Engineer: The target is the iron donor protein CyaY from Bryobacterales.

Target sequence: MLTDQEFQQRVDQTLETVFAKLAGASDDYDFDVDMNNGALTVEFEEPRERFVVSPNSPVKQIWVSAHVQSYKFDWKPEADAFVLPDSGQTLEDLMVSAIQKRIPDFHL

Starting antibody Fv: VH: EVQLVESGGGLVQPGRSLRLSCAASGFTSSLKQMNWVRQAPGKGLEWVSGINKDSTRISYADSVQGRFTISRDNGKNSLYLQMNSLRAEDTALYFCAKGYIIGIPHIYFSVWGQGTMVTVSS VL: QSELTQPRSVSGSPGQSVTISCTGSSSNIGAGAYVHWYQQHPGKAPKLLISGDDKRASGVPDRFSGSKSGNTASLTISGLQAEDEADYYCQSWDSSSNAYVFGTGTDVTVL

Co-folded model of the target and the binder:
């Protein structure tokens, strides 16, 4: 089990990496991405929709709210990544597929 | 809800200049691609110019290249069109339009203002 | 500069279907560029109807549908109603001119 410090370090690296990739893409697709208080948000217009990615330190998970669904990522040491337990998807994988529901041609 | 309001139209003589403004309000996210589209009286729509969020990608229709300059001020949520060397064929209702980016270069115009009339006549 | 060709006018009686064609070239629709559709009532700004060839904008009735094949896109209005009387424009991207291009416009009359 990760310590609080280990969890925070891995969350920061994960969120910074995903943020940088989404921010780099946001000039070519109509969404915004922001990082505030350790939470990453993706916002759309027409219709308005917001995805939220936030750490949950007590349970050592990254939580995502997208398309009225909740996703909980566990740290998987052998993958060196936060993943969904059932599918093995990484945070980046989920965010790409979630954005593709709004913008089908989206890719990183 | 995003609203776009154009201003600065009027009657001018050929060869003169006008500057159009478009004020944007009501948005919850950044306005990325912004455009001017015009419609001559009784005629169809013609795209004039577009600009991305940081003004690093700017484009013009061939008919206005070298005479018109698009710009924006994100601090004021405003879009501008400087129109120099105006000609009779520039007479049109000028719309400000927000582009929705579905993957550059592909956009559609999701929000439109009501337009500002430019008349170029002797 | 390239433009997309539409019929000047089409007409139909209430309840009938009308189809508006939008024909481009290998530098736009024929290269797979998306086609979008706008409705414009007299004295009003255009309003988005269809984006990405076939996706209805929010609040647009399902009697409006779009399709695309080869160099031609189509807007179909089934179950024509009086409020559908307006001008209709297609729009795409043209790679040869590096410009967004509109169709010539179609006046729909409800008889």
């Amino acid at each position: 089990m990760l310590t609080d410090q280990e969890f925070q370090q891995r969350v920061d690296q994960t969120l910074e990496t995903v943020f940088a990739k989404l921010a780099g893409a946001s000039d070519d697709y109509d969404f915004d991405v922001d990082m505030n208080n350790g939470a990453l948000t993706v916002e759309f217009e027409e219709p308005r929709e917001r995805f939220v990615v936030s750490p949950n330190s007590p349970v050592k998970q990254i939580w995502v709210s997208a398309h009225v669904q909740s996703y909980k990522f566990d740290w998987k040491p052998e993958a060196d990544a936060f993943v969904l337990p059932d599918s093995g998807q990484t945070l980046e994988d989920l965010m790409v597929s979630a954005i593709q529901k709004r913008i089908p041609d989206f890719h990183l | 809800e995003v609203q776009l309001v154009e201003s600065g139209g009027g009657l001018v003589q050929p060869g003169r200049s006008l500057r159009l403004s478009c004020a944007a309000s009501g948005f919850t996210s950044s306005l990325k691609q912004m455009n001017w589209v015009r419609q001559a009286p009784g005629k169809g729509l013609e795209w004039v110019s577009g600009i991305n969020k940081d003004s690093t990608r700017i484009s013009y229709a061939d008919s206005v290249q070298g005479r018109f300059t698009i710009s924006r001020d994100n601090g004021k949520n405003s879009l501008y069109l400087q129109m120099n060397s105006l000609r009779a064929e520039d007479t049109a209702l000028y719309f400000c339009a927000k582009g929705y980016i579905i993957g550059i270069p592909h956009i559609y115009f999701s929000v439109w203002g009501q337009g500002t009339m430019v008349t170029v006549s002797s | 500069q390239s433009e997309l060709t539409q019929p000047r006018s089409v007409s139909g009686s209430p309840g009938q279907s009308v189809t508006i064609s939008c024909t481009g070239s290998s530098s736009n629709i024929g290269a797979g560029a998306y086609v979008h559709w706008y409705q414009q009532h007299p004295g009003k700004a255009p309003k988005l109807l269809i984006s990405g060839d076939d996706k209805r904008a929010s609040g647009v009735p399902d009697r409006f549908s779009g399709s695309k094949s080869g160099n031609t896109a189509s807007l179909t209005i089934s179950g024509l109603q009086a409020e559908d009387e307006a001008d209709y424009y297609c729009q795409s991207w043209d790679s040869s001119s590096n410009a967004y291009v509109f169709g010539t416009g179609t006046d729909v009359t409800v008889l």

Analyst: All structures, and all verdicts on whether binding rises, falls or holds, are computed rather than measured.

Engineer: Numbering each chain sequentially, with H: for heavy, L: for light and no prefix for the target, what does H:S29D + H:Y100N do?

Analyst: Predicted binding is greatly reduced, so the start remains our reference, the best design so far. There, H:S29 in CDR-H1 rests against E45 and hydrogen-bonds to it, while H:Y100 in CDR-H3 lies against D30. The variant cannot be placed reliably on the target. Aspartate may repel E45, and asparagine lacks the ring's packing surface, but this step cannot separate their effects.

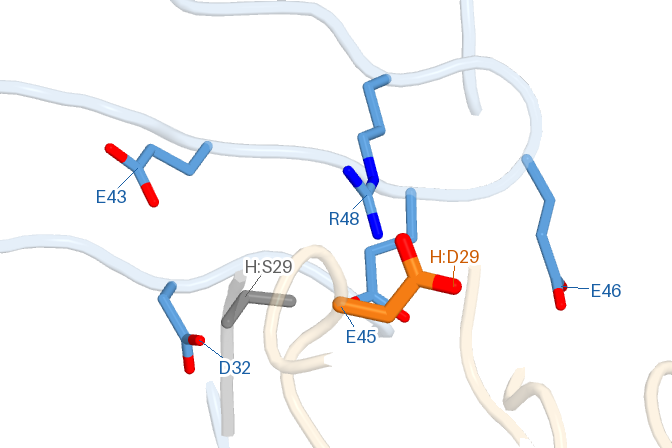
H:S29D is laid onto the earlier design's pose, with the old side chain gray, the new one orange, and target residues D32, E43, E45, E46 and R48 blue. Here and below, any dashes link polar atoms that lie close in one sampled model; the text counts only contacts that most of the models share.

Engineer: What about H:I102L, in CDR-H3?

Analyst: Predicted binding is essentially unchanged, and the reference keeps isoleucine. Either side chain only grazes Y29, I103 and D105, which may be why a similar hydrophobic shape is tolerated. Elsewhere, H:T28 loses its packing against R48 at no evident cost.

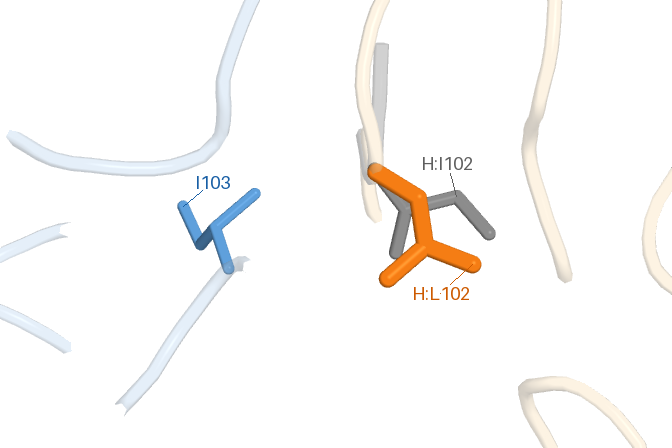
H:I102L is shown with target residue I103.

Engineer: How does H:Y100M fare?

Analyst: It is predicted to bind far worse, so tyrosine stays. The ring's contact with D30 gives way to a complex with no dependable arrangement. Since this swap comes alone, it suggests that a flexible hydrophobic chain cannot stand in for tyrosine here.

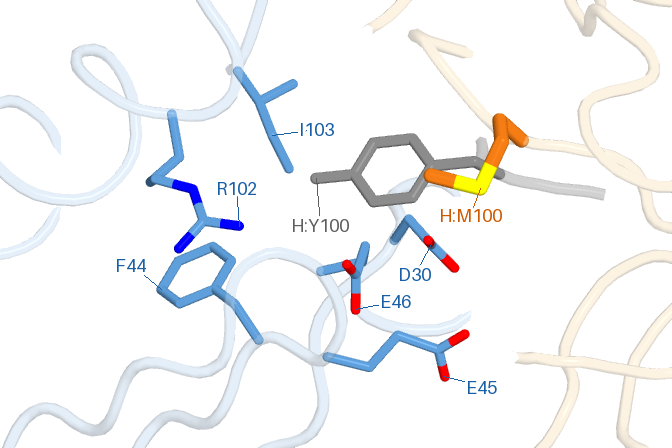
H:Y100M is shown among target residues D30, F44, E45, E46, R102 and I103.

Engineer: And H:R57H + H:G103R?

Analyst: The pair comes out behind in the prediction and is dropped. In the reference, H:R57 in CDR-H2 forms a salt bridge with D28 and a hydrogen bond to the D27 backbone, while H:G103 in CDR-H3 brushes D28 and Y29. The variant's placement is uncertain. Histidine, shorter and mostly neutral, may lose the bridge, or arginine may crowd the glycine's spot.

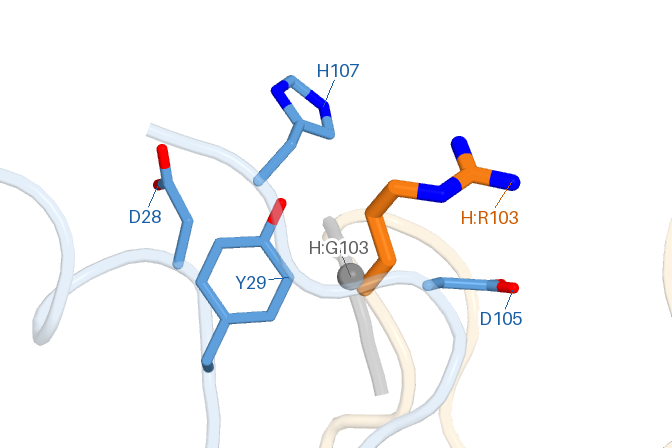
H:G103R is shown with target residues D28, Y29, D105 and H107.

Engineer: What happens with H:H106N, further along CDR-H3?

Analyst: Predicted binding is improved, and this becomes the reference. Neither histidine nor asparagine keeps a lasting contact with the target, so contacts do not explain the gain. An effect on the loop's shape is one possibility.

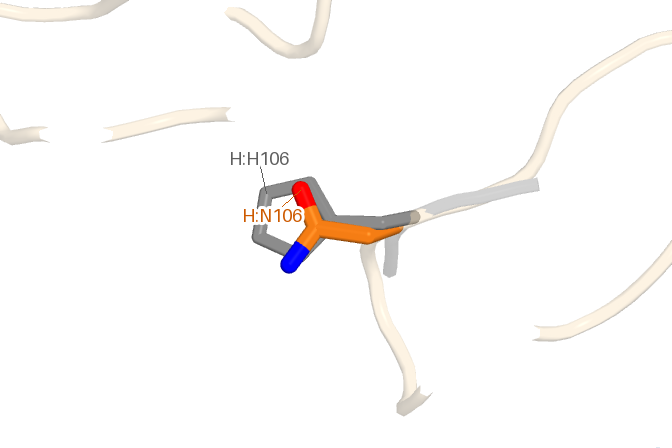
H:H106N is shown with no target residue near enough to draw.

Engineer: What does H:G103M do on that background?

Analyst: It is predicted to impair binding severely, so glycine is retained. In the current reference, the backbone of H:G103 hydrogen-bonds to that of D28; with methionine, no trustworthy pose emerges. Both swaps so far at this position add bulk, so the loop probably needs glycine's small size or backbone freedom.

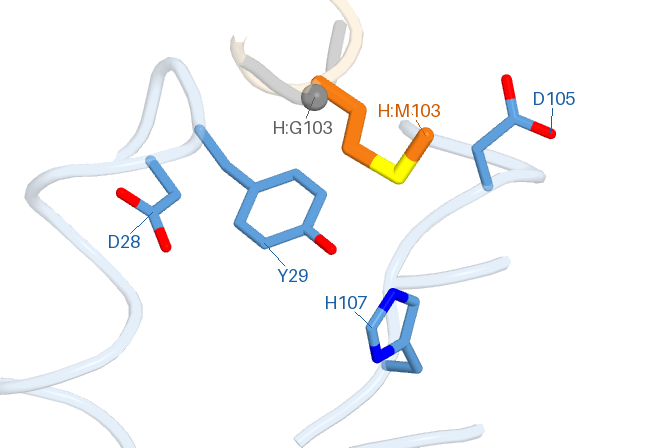
H:G103M appears alongside target residues D28, Y29, D105 and H107.

Engineer: Back in CDR-H1, how about H:S30K?

Analyst: Predicted affinity is lower, and serine stays. Its hydroxyl hydrogen-bonds to D32, whereas lysine bonds to D32 only through its backbone. H:T28 also loses a hydrogen bond to E45, although H:K53 gains a salt bridge with D27. A short, well-placed donor seems to suit D32 better than a long, positive side chain.

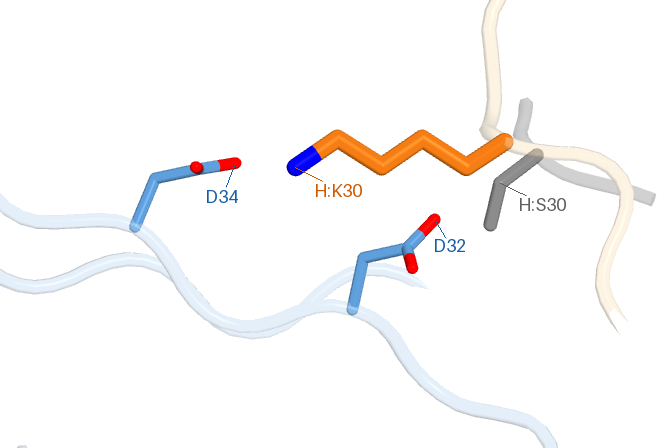
H:S30K is shown with target residues D32 and D34.

Engineer: What comes of H:S110T, at the base of CDR-H3?

Analyst: That swap is predicted to bind worse and is not kept. Serine hydrogen-bonds to E46, but threonine makes no persistent target contact. E46 also loses its salt bridge with H:K98 and its packing with H:Y100. The extra methyl group may disturb the whole arrangement around this glutamate.

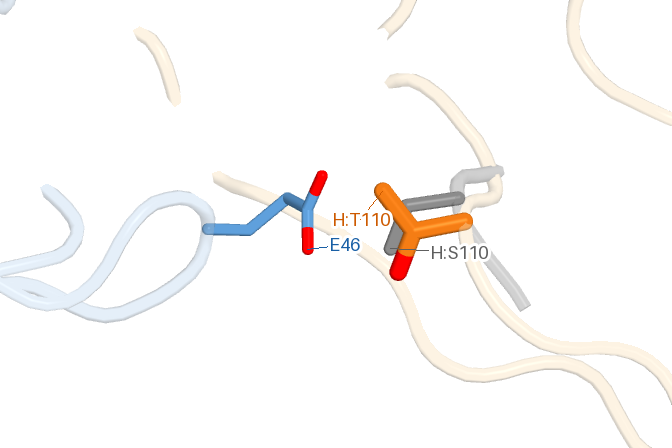
H:S110T is shown with target residue E46.

Engineer: How does the step with H:S29T + L:Y34V turn out?

Analyst: It comes out ahead in the prediction, and both swaps enter the reference. H:T29 preserves serine's hydrogen bonding to E45 and extends its packing to E43 and F44, while H:V2 in the framework now meets E45. In CDR-L1, valine gives up the hydrogen bond from L:Y34 to D105 and has no stable target contact. Threonine plausibly adds useful surface while keeping a hydroxyl, but neither swap can be credited alone.

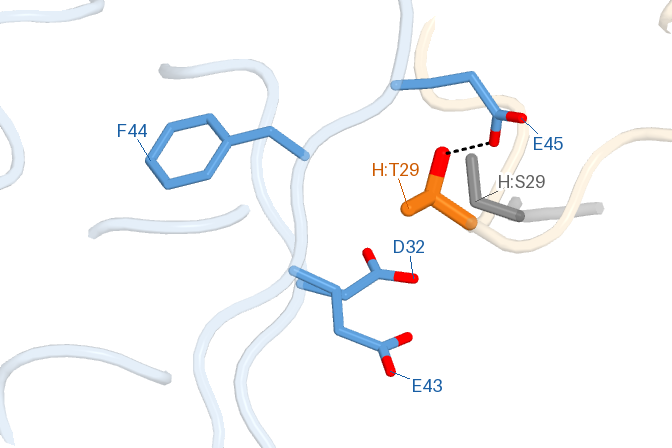
H:S29T is shown with target residues D32, E43, F44 and E45.

Engineer: And H:T29D from there?

Analyst: Predicted binding is reduced, so threonine remains. Aspartate loses the packing along E43, F44 and E45 and the hydrogen bonding to E45, and merely skims D32. H:S30 lets go of D32, and H:V2 of E45. New contacts from H:K32 to the Y29 backbone and from L:K55 to P104 do not compensate. Repulsion from the surrounding acidic residues is a likely cause.

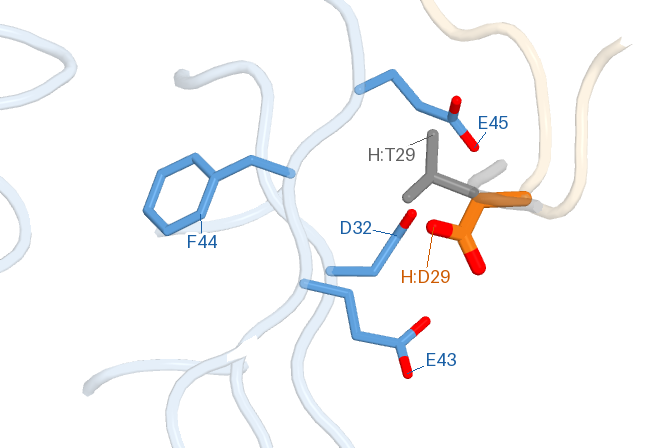
H:T29D appears with target residues D32, E43, F44 and E45.

Engineer: What is the result of H:T29S + H:I102Q?

Analyst: Predicted affinity is much lower, and the reference stands. Serine sits against D32 and E45 and keeps the backbone hydrogen bond to E45, but lacks threonine's side-chain bond and its packing with E43 and F44. Glutamine lightly touches the same residues as isoleucine, plus D28, and H:K32 no longer packs against S26. The cost could come from looser CDR-H1 packing, a polar residue at H:102, or both.

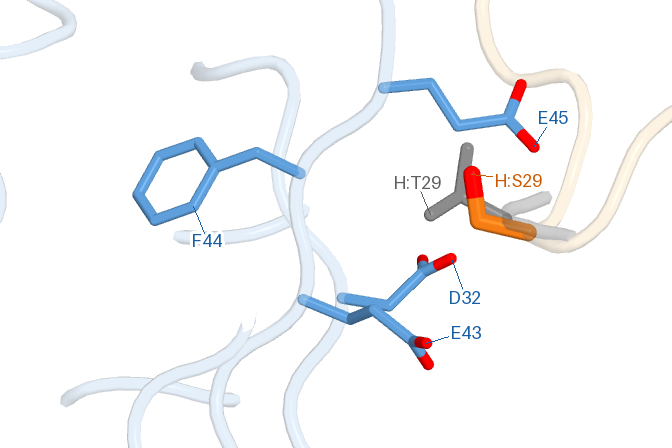
H:T29S is drawn with target residues D32, E43, F44 and E45.

Engineer: What about H:I101L, in CDR-H3?

Analyst: This is predicted to improve binding and is carried forward. Leucine keeps the backbone hydrogen bonding to D30 and the packing against D28 and Y29, and now packs against D30 too. Its different branching may fit this loop better. Elsewhere, L:K55 gains contact with P104, while H:K32 loses packing with S26 and F31, and H:R57 loses its salt bridge with D28.

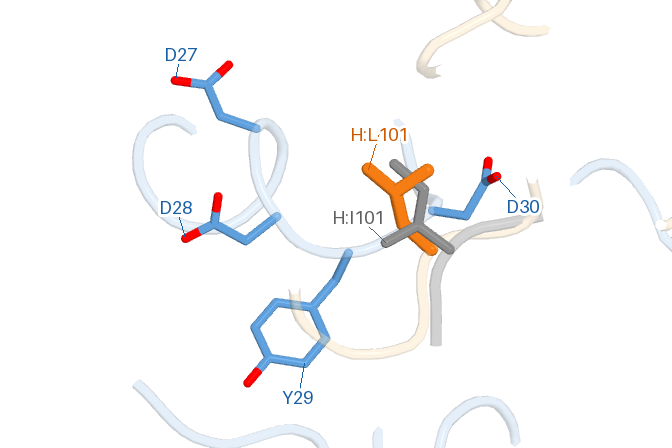
H:I101L is shown with target residues D27, D28, Y29 and D30.

Engineer: How does H:T28D, in CDR-H1, compare?

Analyst: It falls far behind in the prediction and is discarded. Threonine hydrogen-bonds to E45 through both backbone and side chain, and leans on R48. Aspartate instead puts a negative charge near E45, probably repelling it. H:V2 and H:F27 also lose E45, and H:T29 loses E43. The gains, H:F27 with R48, H:K32 with Y29 and H:R57 with D28, do not make up for that.

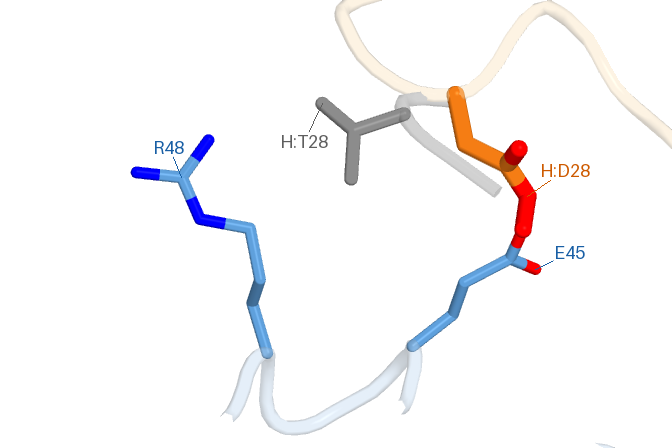
H:T28D is shown with target residues E45 and R48.

Engineer: And H:Y100H?

Analyst: It is predicted to bind worse, so tyrosine is kept. In the reference, H:Y100 lies against D30, E46 and I103. Histidine keeps only D30, and neither a new hydrogen bond there nor the return of the H:R57 bridge to D28 offsets the loss. Together with the methionine result, this suggests that the site favors a broad aromatic side chain.

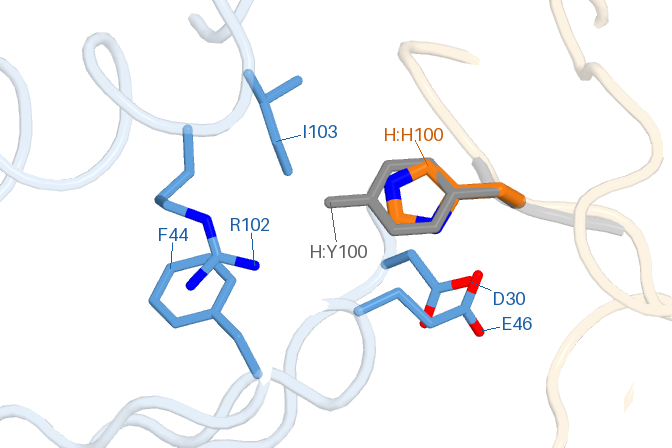
H:Y100H is shown with target residues D30, F44, E46, R102 and I103.

Engineer: Which design ranks highest overall?

Analyst: The one carrying H:S29T + H:I101L + H:H106N + L:Y34V. It is predicted to bind far better than the start, and its interface is modelled with confidence.

Final sequence: VH: EVQLVESGGGLVQPGRSLRLSCAASGFTTSLKQMNWVRQAPGKGLEWVSGINKDSTRISYADSVQGRFTISRDNGKNSLYLQMNSLRAEDTALYFCAKGYLIGIPNIYFSVWGQGTMVTVSS VL: QSELTQPRSVSGSPGQSVTISCTGSSSNIGAGAVVHWYQQHPGKAPKLLISGDDKRASGVPDRFSGSKSGNTASLTISGLQAEDEADYYCQSWDSSSNAYVFGTGTDVTVL

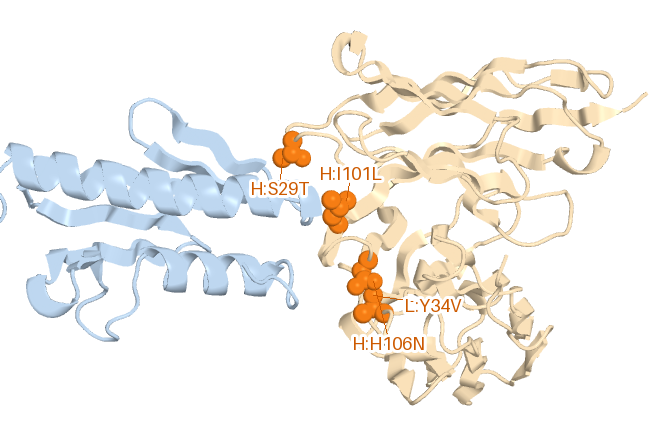
The whole final complex is shown with the target pale blue, the binder pale orange, and side chains that differ from the start as orange spheres.

Engineer: So what does this target want from a binder?

Analyst: The predictions favor a mostly heavy-chain interface that meets this acidic surface with hydrogen bonds and close packing. In CDR-H1, that means small hydroxyl-bearing residues: H:T28 and H:T29 at E45, and H:S30 at D32. In CDR-H3, they favor tyrosine at H:100, leucine at H:101, glycine at H:103 and serine at H:110, with the backbones of H:L101, H:G103 and H:I104 bonding to the loop from D28 to D30. Isoleucine or leucine serves at H:102, and asparagine is preferred to histidine at H:106 for reasons that remain unclear.

H:K32 forms a salt bridge with D32, and H:K98 with D30 and E46, though no step varies either lysine. Added positive charge is not automatically helpful, as H:S30K shows. Above all, the predictions argue against aspartate at H:28 or H:29, bulk at H:103, branching at H:110 and giving up the broad ring at H:100.